# Reading a minibinder interface on a DUF5082 protein

A tryptophan sat in a loop at one end of an otherwise largely helical site. The target was a DUF5082 domain-containing protein from Eubacteriales, and a 63-residue minibinder lay along it as two helices joined by a loop. All structures and binding effects here came from computation rather than measurement.

Target sequence: MANKNQATISSAKYEINQANYRISECQNEIQGLEKKIERLEGAKQKLQTYKLNIESEKFDITQKLSCSSWKGSNKEEYEEIAEEQLKPCYQTYYDETDRAVDAIMDEITRLENQIYDQEGVIGWLKSQINSLGNYIETLLN

Starting binder: MIEIIKNAEKILEIMIDMLIEVKEDDDGDGDLFQIFINGAKEVLKELKKIESKIKKVSASSSQ

Modelled complex:
């Protein structure tokens, strides 16, 4: 009976140690996910800034086309290039940047959900540790 | 105009480099980010083509 309780207590302590190790692994995984999210949020913020720059530059093109100091036969060719090629190219640039922002936001959400999953596992492991600790107390008394 | 285009090219090159880093760091949507990288490279190619056209117009007007 004493040898039986001793082996049972040792097994429960081993399980507690294994659960604590798994918690540490989950915490390391969360830290890695948080670093990825930080990089993605930085990329998103930069892309939002690029969108504003694109809009500003499109406006600047329009302002330069309306300048009355423009002279020569080349004005019509310049206006055609700006209206038919440059402005549509800036619109494509804006649209592709906007889509990349959306994709980054979706990826951040996916990583956040993985963090929530890891936190759930940690919660369950802590509950198991408490149960095993109470069980050991029962066997010692 | 040329300065506007050059600034856009510079920002786009930085954006391409950043998207490559995002793709290499991401294990889930690498193919999606490659689509954005390819799209950004096509926009950059078009901007350089437009810049060349505008330089030709400017050179003609200096005659």
């Amino acid at each position: 009976m004493a040898n039986k309780n001793q082996a049972t207590i040792s097994s429960a302590k081993y399980e507690i140690n294994q659960a604590n190790y798994r918690i540490s692994e989950c915490q390391n995984e969360i830290q890695g996910l948080e670093k990825k999210i930080e990089r993605l949020e930085g990329a998103k913020q930069k892309l939002q800034t690029y969108k504003l720059n694109i809009e500003s530059e499109k406006f600047d093109i329009t302002q330069k086309l309306s300048c009355s100091s423009w002279k020569g036969s080349n004005k019509e060719e310049y206006e055609e290039i700006a209206e038919e090629q440059l402005k549509p190219c800036y619109q494509t640039y804006y649209d592709e940047t906007d889509r990349a922002v959306d994709a980054i936001m979706d990826e951040i959400t996916r990583l956040e959900n993985q963090i929530y999953d890891q936190e759930g596992v940690i919660g369950w492991l802590k509950s198991q540790i408490n149960s095993l600790g109470n069980y050991i107390e029962t066997l010692l008394n | 105009m040329i300065e506007i285009i050059k600034n856009a090219e510079k920002i786009l090159e930085i954006m391409i480099d950043m998207l490559i880093e995002v793709k290499e760091d991401d294990d889930g949507d690498g193919d999606l980010f490659q689509i954005f990288i390819n799209g950004a490279k096509e926009v950059l190619k078009e901007l350089k083509k437009i810049e060349s056209k505008i330089k030709k117009v400017s050179a003609s007007s200096s005659q």

Every mutation was made in the binder, and each mutant was compared with its parent, the best design up to that point.

## The first helix and the connecting loop

The mutant with A to L at position 8 was predicted to perform far worse than its parent. The alanine had rested against target Y90, and leucine reached Y93 as well. However, hydrogen bonds involving the backbone disappeared between binder I4 and target Y90 and between binder L12 and target Y93, and binder M15 left target T97. The extra bulk probably disturbed the seating of the helix.

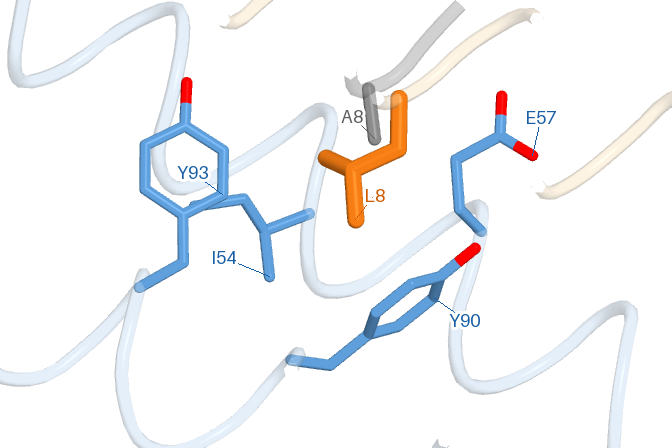
A to L at position 8 beside target I54, E57, Y90 and Y93, with the old side chain gray, the new one orange and target residues blue. Each close-up shows one of several predicted models, with close polar atoms joined by dashes; some don't hold up in repeat predictions, and the text doesn't count them.

The computed outcome of D to E at position 26 was essentially no change. This loop aspartate had formed a salt bridge with target R110 while lying near the like charge of E107. Glutamate stayed near E107 and lost the bridge, a loss perhaps offset by binder D25 settling against target R39.

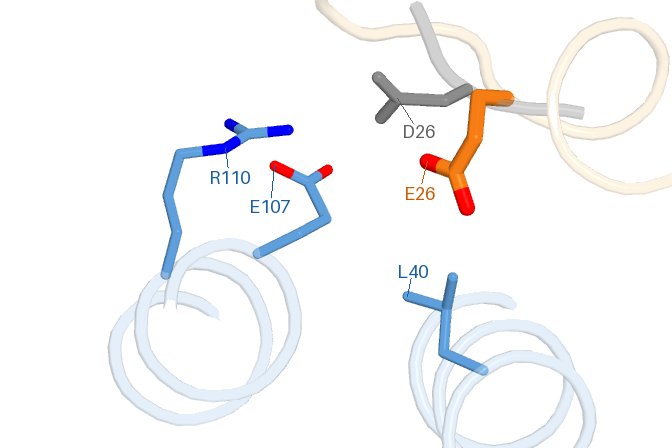
D to E at position 26, with target L40, E107 and R110.

Following D to N at position 26, the binder was expected to bind more weakly. The neutral amide lay against target E107 without a bridge to R110, while binder M15 and D25 gained packing with target Y93 and R39, respectively. Glutamate had lost the same bridge at no apparent cost, so the contacts did not readily explain the drop.

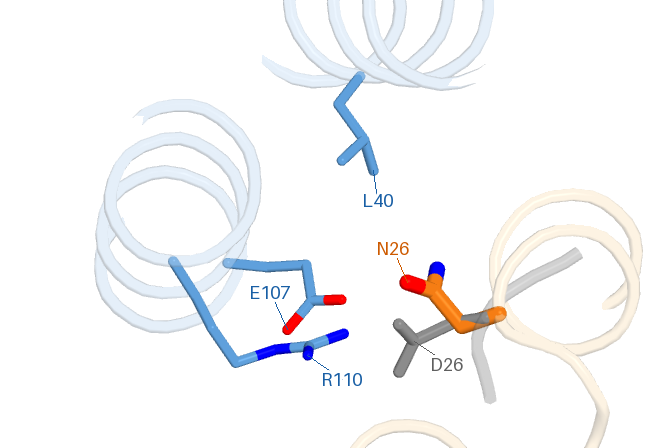
D to N at position 26, with target L40, E107 and R110.

Next came M to H at position 18, which greatly worsened modelled binding. Methionine had lain across target A43, K46 and L47, whereas the mutant could not be placed reliably. A rigid, polar ring may have been a poor substitute for a flexible chain on this largely aliphatic patch.

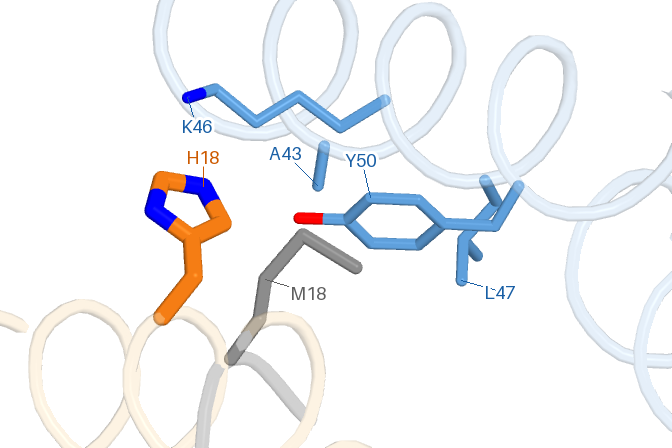
M to H at position 18, with target A43, K46, L47 and Y50.

For V in place of M at position 15, predicted binding moved downward. Valine kept target L47 and Y50 but no longer touched T97, and a new contact between binder I14 and target Y50 did not make up for it. The short, branched side chain apparently lacked methionine's reach.

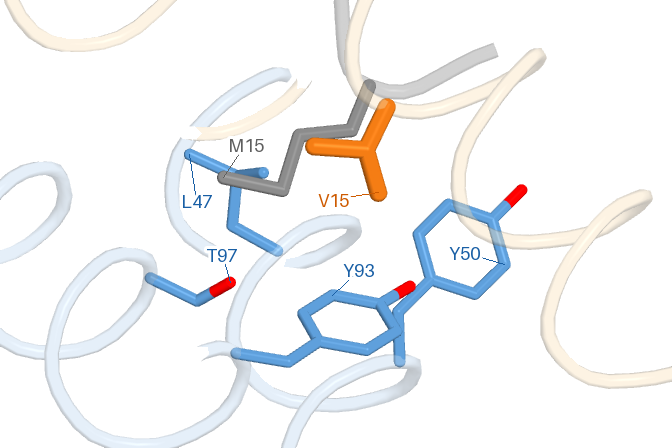
M to V at position 15, with target L47, Y50, Y93 and T97.

Changing M to D at position 15 was strongly unfavorable for computed binding. No trustworthy arrangement emerged to compare with methionine's packing on target L47, Y50 and T97. Aspartate probably combined short reach with the cost of stripping water from a charge.

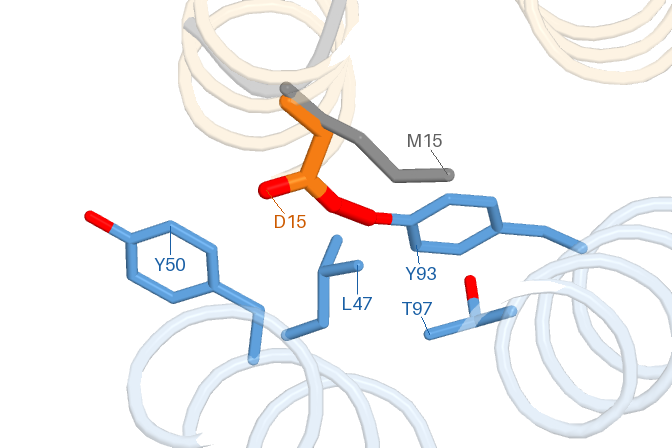
M to D at position 15, with target L47, Y50, Y93 and T97.

## The ends of the interface and the helices between

The mutant with I to F at position 54 performed better than its parent in the predictions. On the second helix, isoleucine had touched target Y78 and I81, and phenylalanine extended that to A82 and L86. Binder M1 also gained target I61, although binder L12 lost its hydrogen bond with target Y93. The broad ring seemed to fill this hydrophobic patch more completely, and the mutant became the parent.

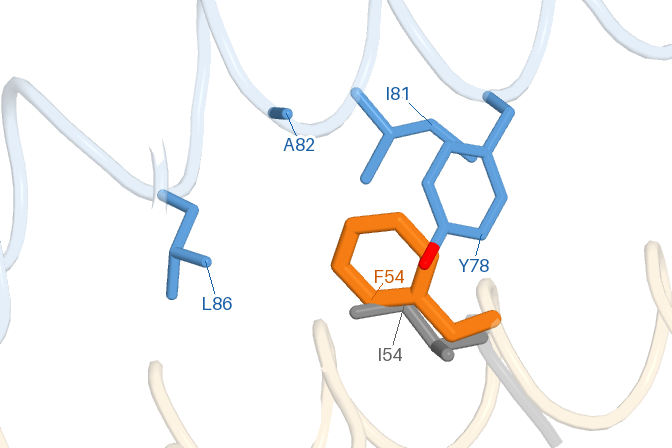
I to F at position 54, with target Y78, I81, A82 and L86.

The predicted result of D to S at position 26 was an improvement. In this parent, the aspartate sat near target E107 with no compensating bridge to R110. Serine only grazed E107, and binder V22 gained packing against target L40 and I104. Relief of repulsion may have helped, but neutral asparagine had done worse earlier, so serine's small size or the changed parent probably mattered too. S26 was carried forward with F54.

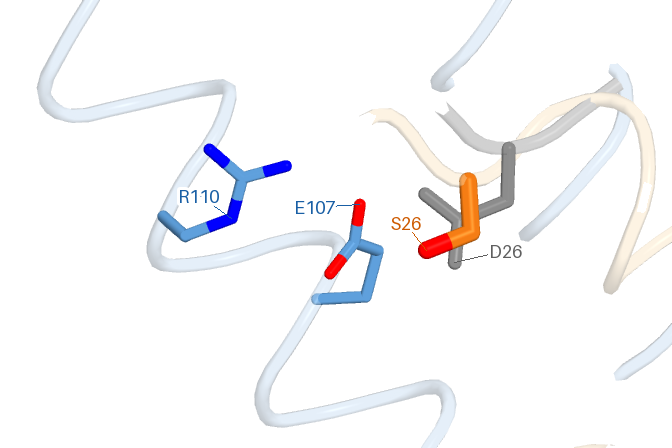
D to S at position 26, with target E107 and R110.

After N to S at position 7, I to M at position 50 and F to M at position 54 were made together, modelled binding was weaker. Serine preserved the hydrogen bond to target E57, but position 50 lost target C89 and position 54 lost target L86. Binder E46 and K53 also shed packing contacts. Looser packing along the second helix was a plausible cause, though no single mutation could be blamed.

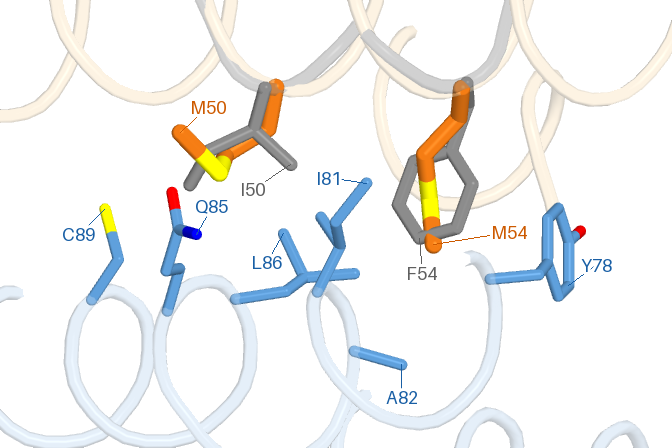
F to M at position 54 and I to M at position 50, with target Y78, I81, A82, Q85, L86 and C89.

Then came F to I at position 54, a reversion that worsened predicted binding. Isoleucine held target Y78 and I81 but gave up A82 and L86. Binder M1 and K53 lost some packing as well, while binder S58 gained a hydrogen bond to target Y78. This supported the value of the ring in a parent that now carried S26.

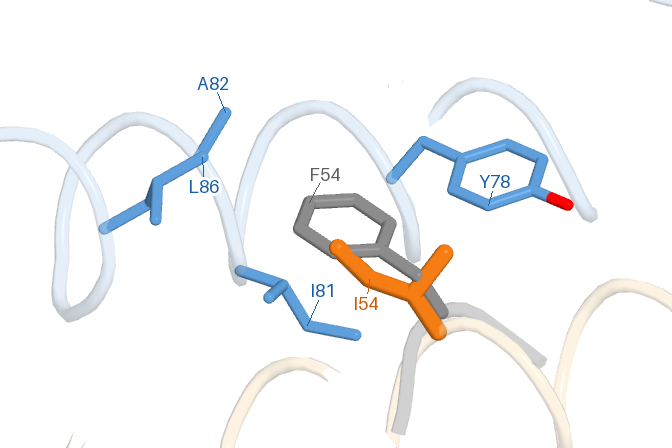
F to I at position 54, with target Y78, I81, A82 and L86.

With V to F at position 22, computed binding went down. Near the end of the first helix, valine had touched target L40 and I104, whereas the ring lay on R39, L40 and A43. Binder E21 gained a salt bridge to target R39, but binder F33 lost target A103 and I104. Making room for the ring may have displaced the neighboring helix.

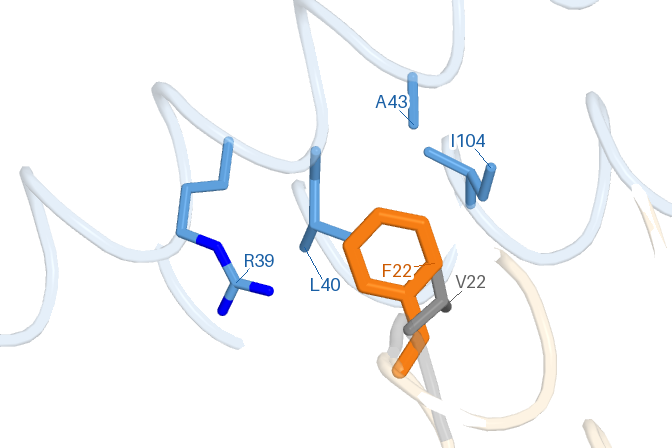
V to F at position 22, with target R39, L40, A43 and I104.

## The second helix and its tip

Combining F to L at position 36, G to Y at position 39 and I to F at position 50 was unfavorable for predicted binding. Leucine kept target R99 and A100 but lost A103, tyrosine leaned on target E96 where glycine had hardly reached, and the ring at position 50 added target I81. The first helix gained contacts, including hydrogen bonds with target Y93, while binder E46, K53 and V57 lost packing. Those losses may have outweighed the gains, but the individual effects could not be separated.

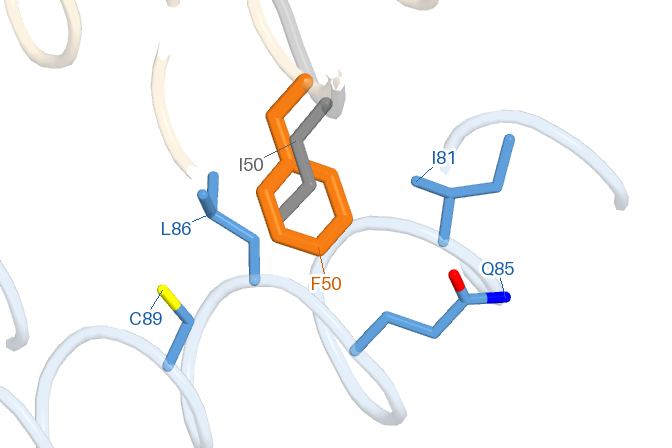
I to F at position 50, with target I81, Q85, L86 and C89.

The mutant with S to L at position 58 was modelled as on par with its parent. Serine had only brushed W70, the target's loop tryptophan, while leucine nestled against both W70 and Y78. The contacts did not show why this brought no benefit, and the parent stayed as it was.

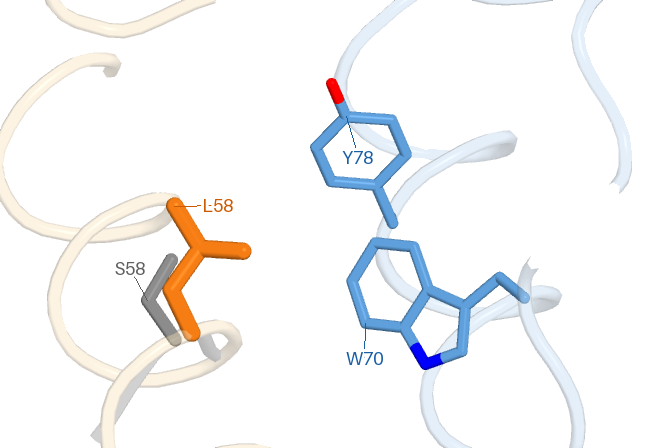
S to L at position 58, with target W70 and Y78.

The expected effect of S to A at position 61 was little or no change in binding. Serine had skimmed target W70 and N74, and alanine rested on W70. A small contact so near the end of the chain probably contributed little.

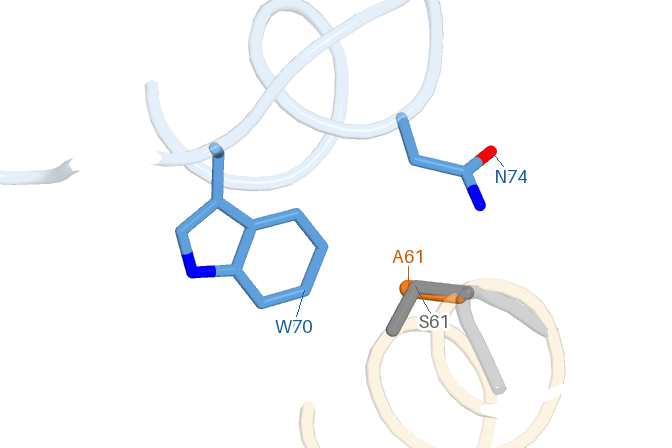
S to A at position 61, with target W70 and N74.

Following F to A at position 36, A to L at position 40 and S to L at position 58, the binder was predicted to bind more strongly. Binder A36 kept target R99 and A100 but let go of A103. Binder L40 reached target E96, where alanine had made no lasting contact, and L58 again covered target W70 and Y78. Binder A8 and L19 gained target Y93 and A100, respectively, although binder V22 lost target I104 and binder D27 approached the like charge of target E107.

Positions 36 and 40 lay about one helical turn apart, so shifting bulk between them may have improved the fit. L58 had been neutral alone, which suggested a role for that pair without isolating either mutation or excluding cooperation with L58. All three were carried forward.

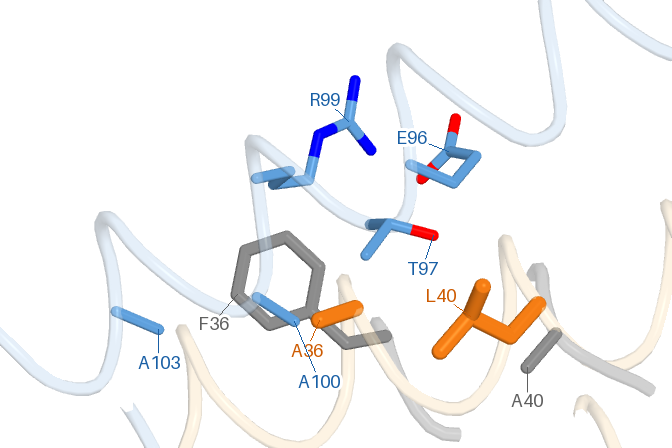
F to A at position 36 and A to L at position 40, with target E96, T97, R99, A100 and A103.

Next was V to N at position 43, which left computed binding about where it had been. Asparagine retained valine's packing on target T92 and Y93 and added hydrogen bonds to the backbone of C89 and Y93. Meanwhile, binder D27 lost a salt bridge to target K36 and binder L47 lost target Y90. Gains and losses may have cancelled, and the mutation was not kept.

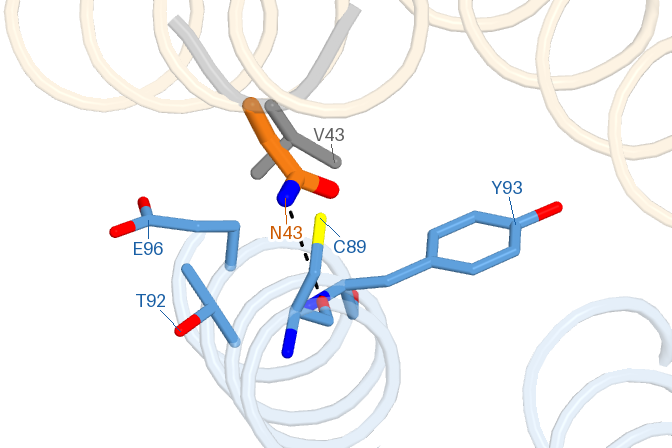
V to N at position 43, with target C89, T92, Y93 and E96.

## The whole interface

The best design overall differed from the start by S26, A36, L40, F54 and L58. It ranked far above the start in predicted binding, and its interface was modelled with confidence.

Final binder: MIEIIKNAEKILEIMIDMLIEVKEDSDGDGDLFQIAINGLKEVLKELKKIESKFKKVLASSSQ

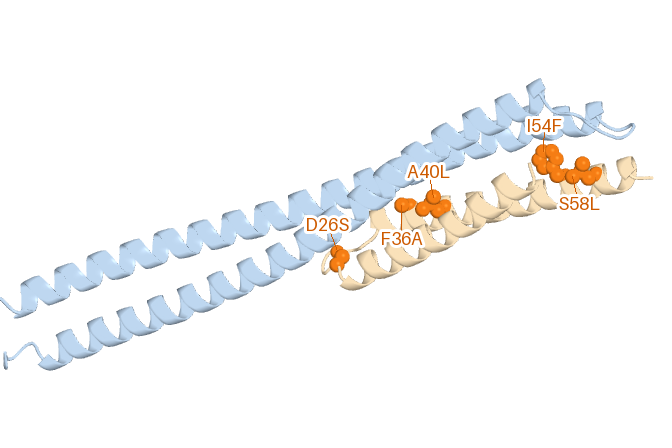
The final complex, with the target pale blue, the binder pale orange and side chains that differ from the start as orange spheres.

On the binder's first helix, the predictions favored a small residue at position 8, facing target Y90 and Y93, and long, flexible, nonpolar chains at positions 15 and 18, around target L47. Compact valine was preferred to phenylalanine at position 22. In the loop, they favored small, neutral serine at position 26, which hydrogen-bonded to target E107 in the final model.

On the second helix, the clearest preference was for an aromatic ring at position 54, against target Y78, I81, A82 and L86. Binder A36, L40 and L58 were favored as a set, while positions 43 and 61 tolerated the alternatives tried. The predictions argued against extra bulk at positions 8 and 22, a short or charged residue at 15, histidine at 18, asparagine at 26 and giving up the ring at 54.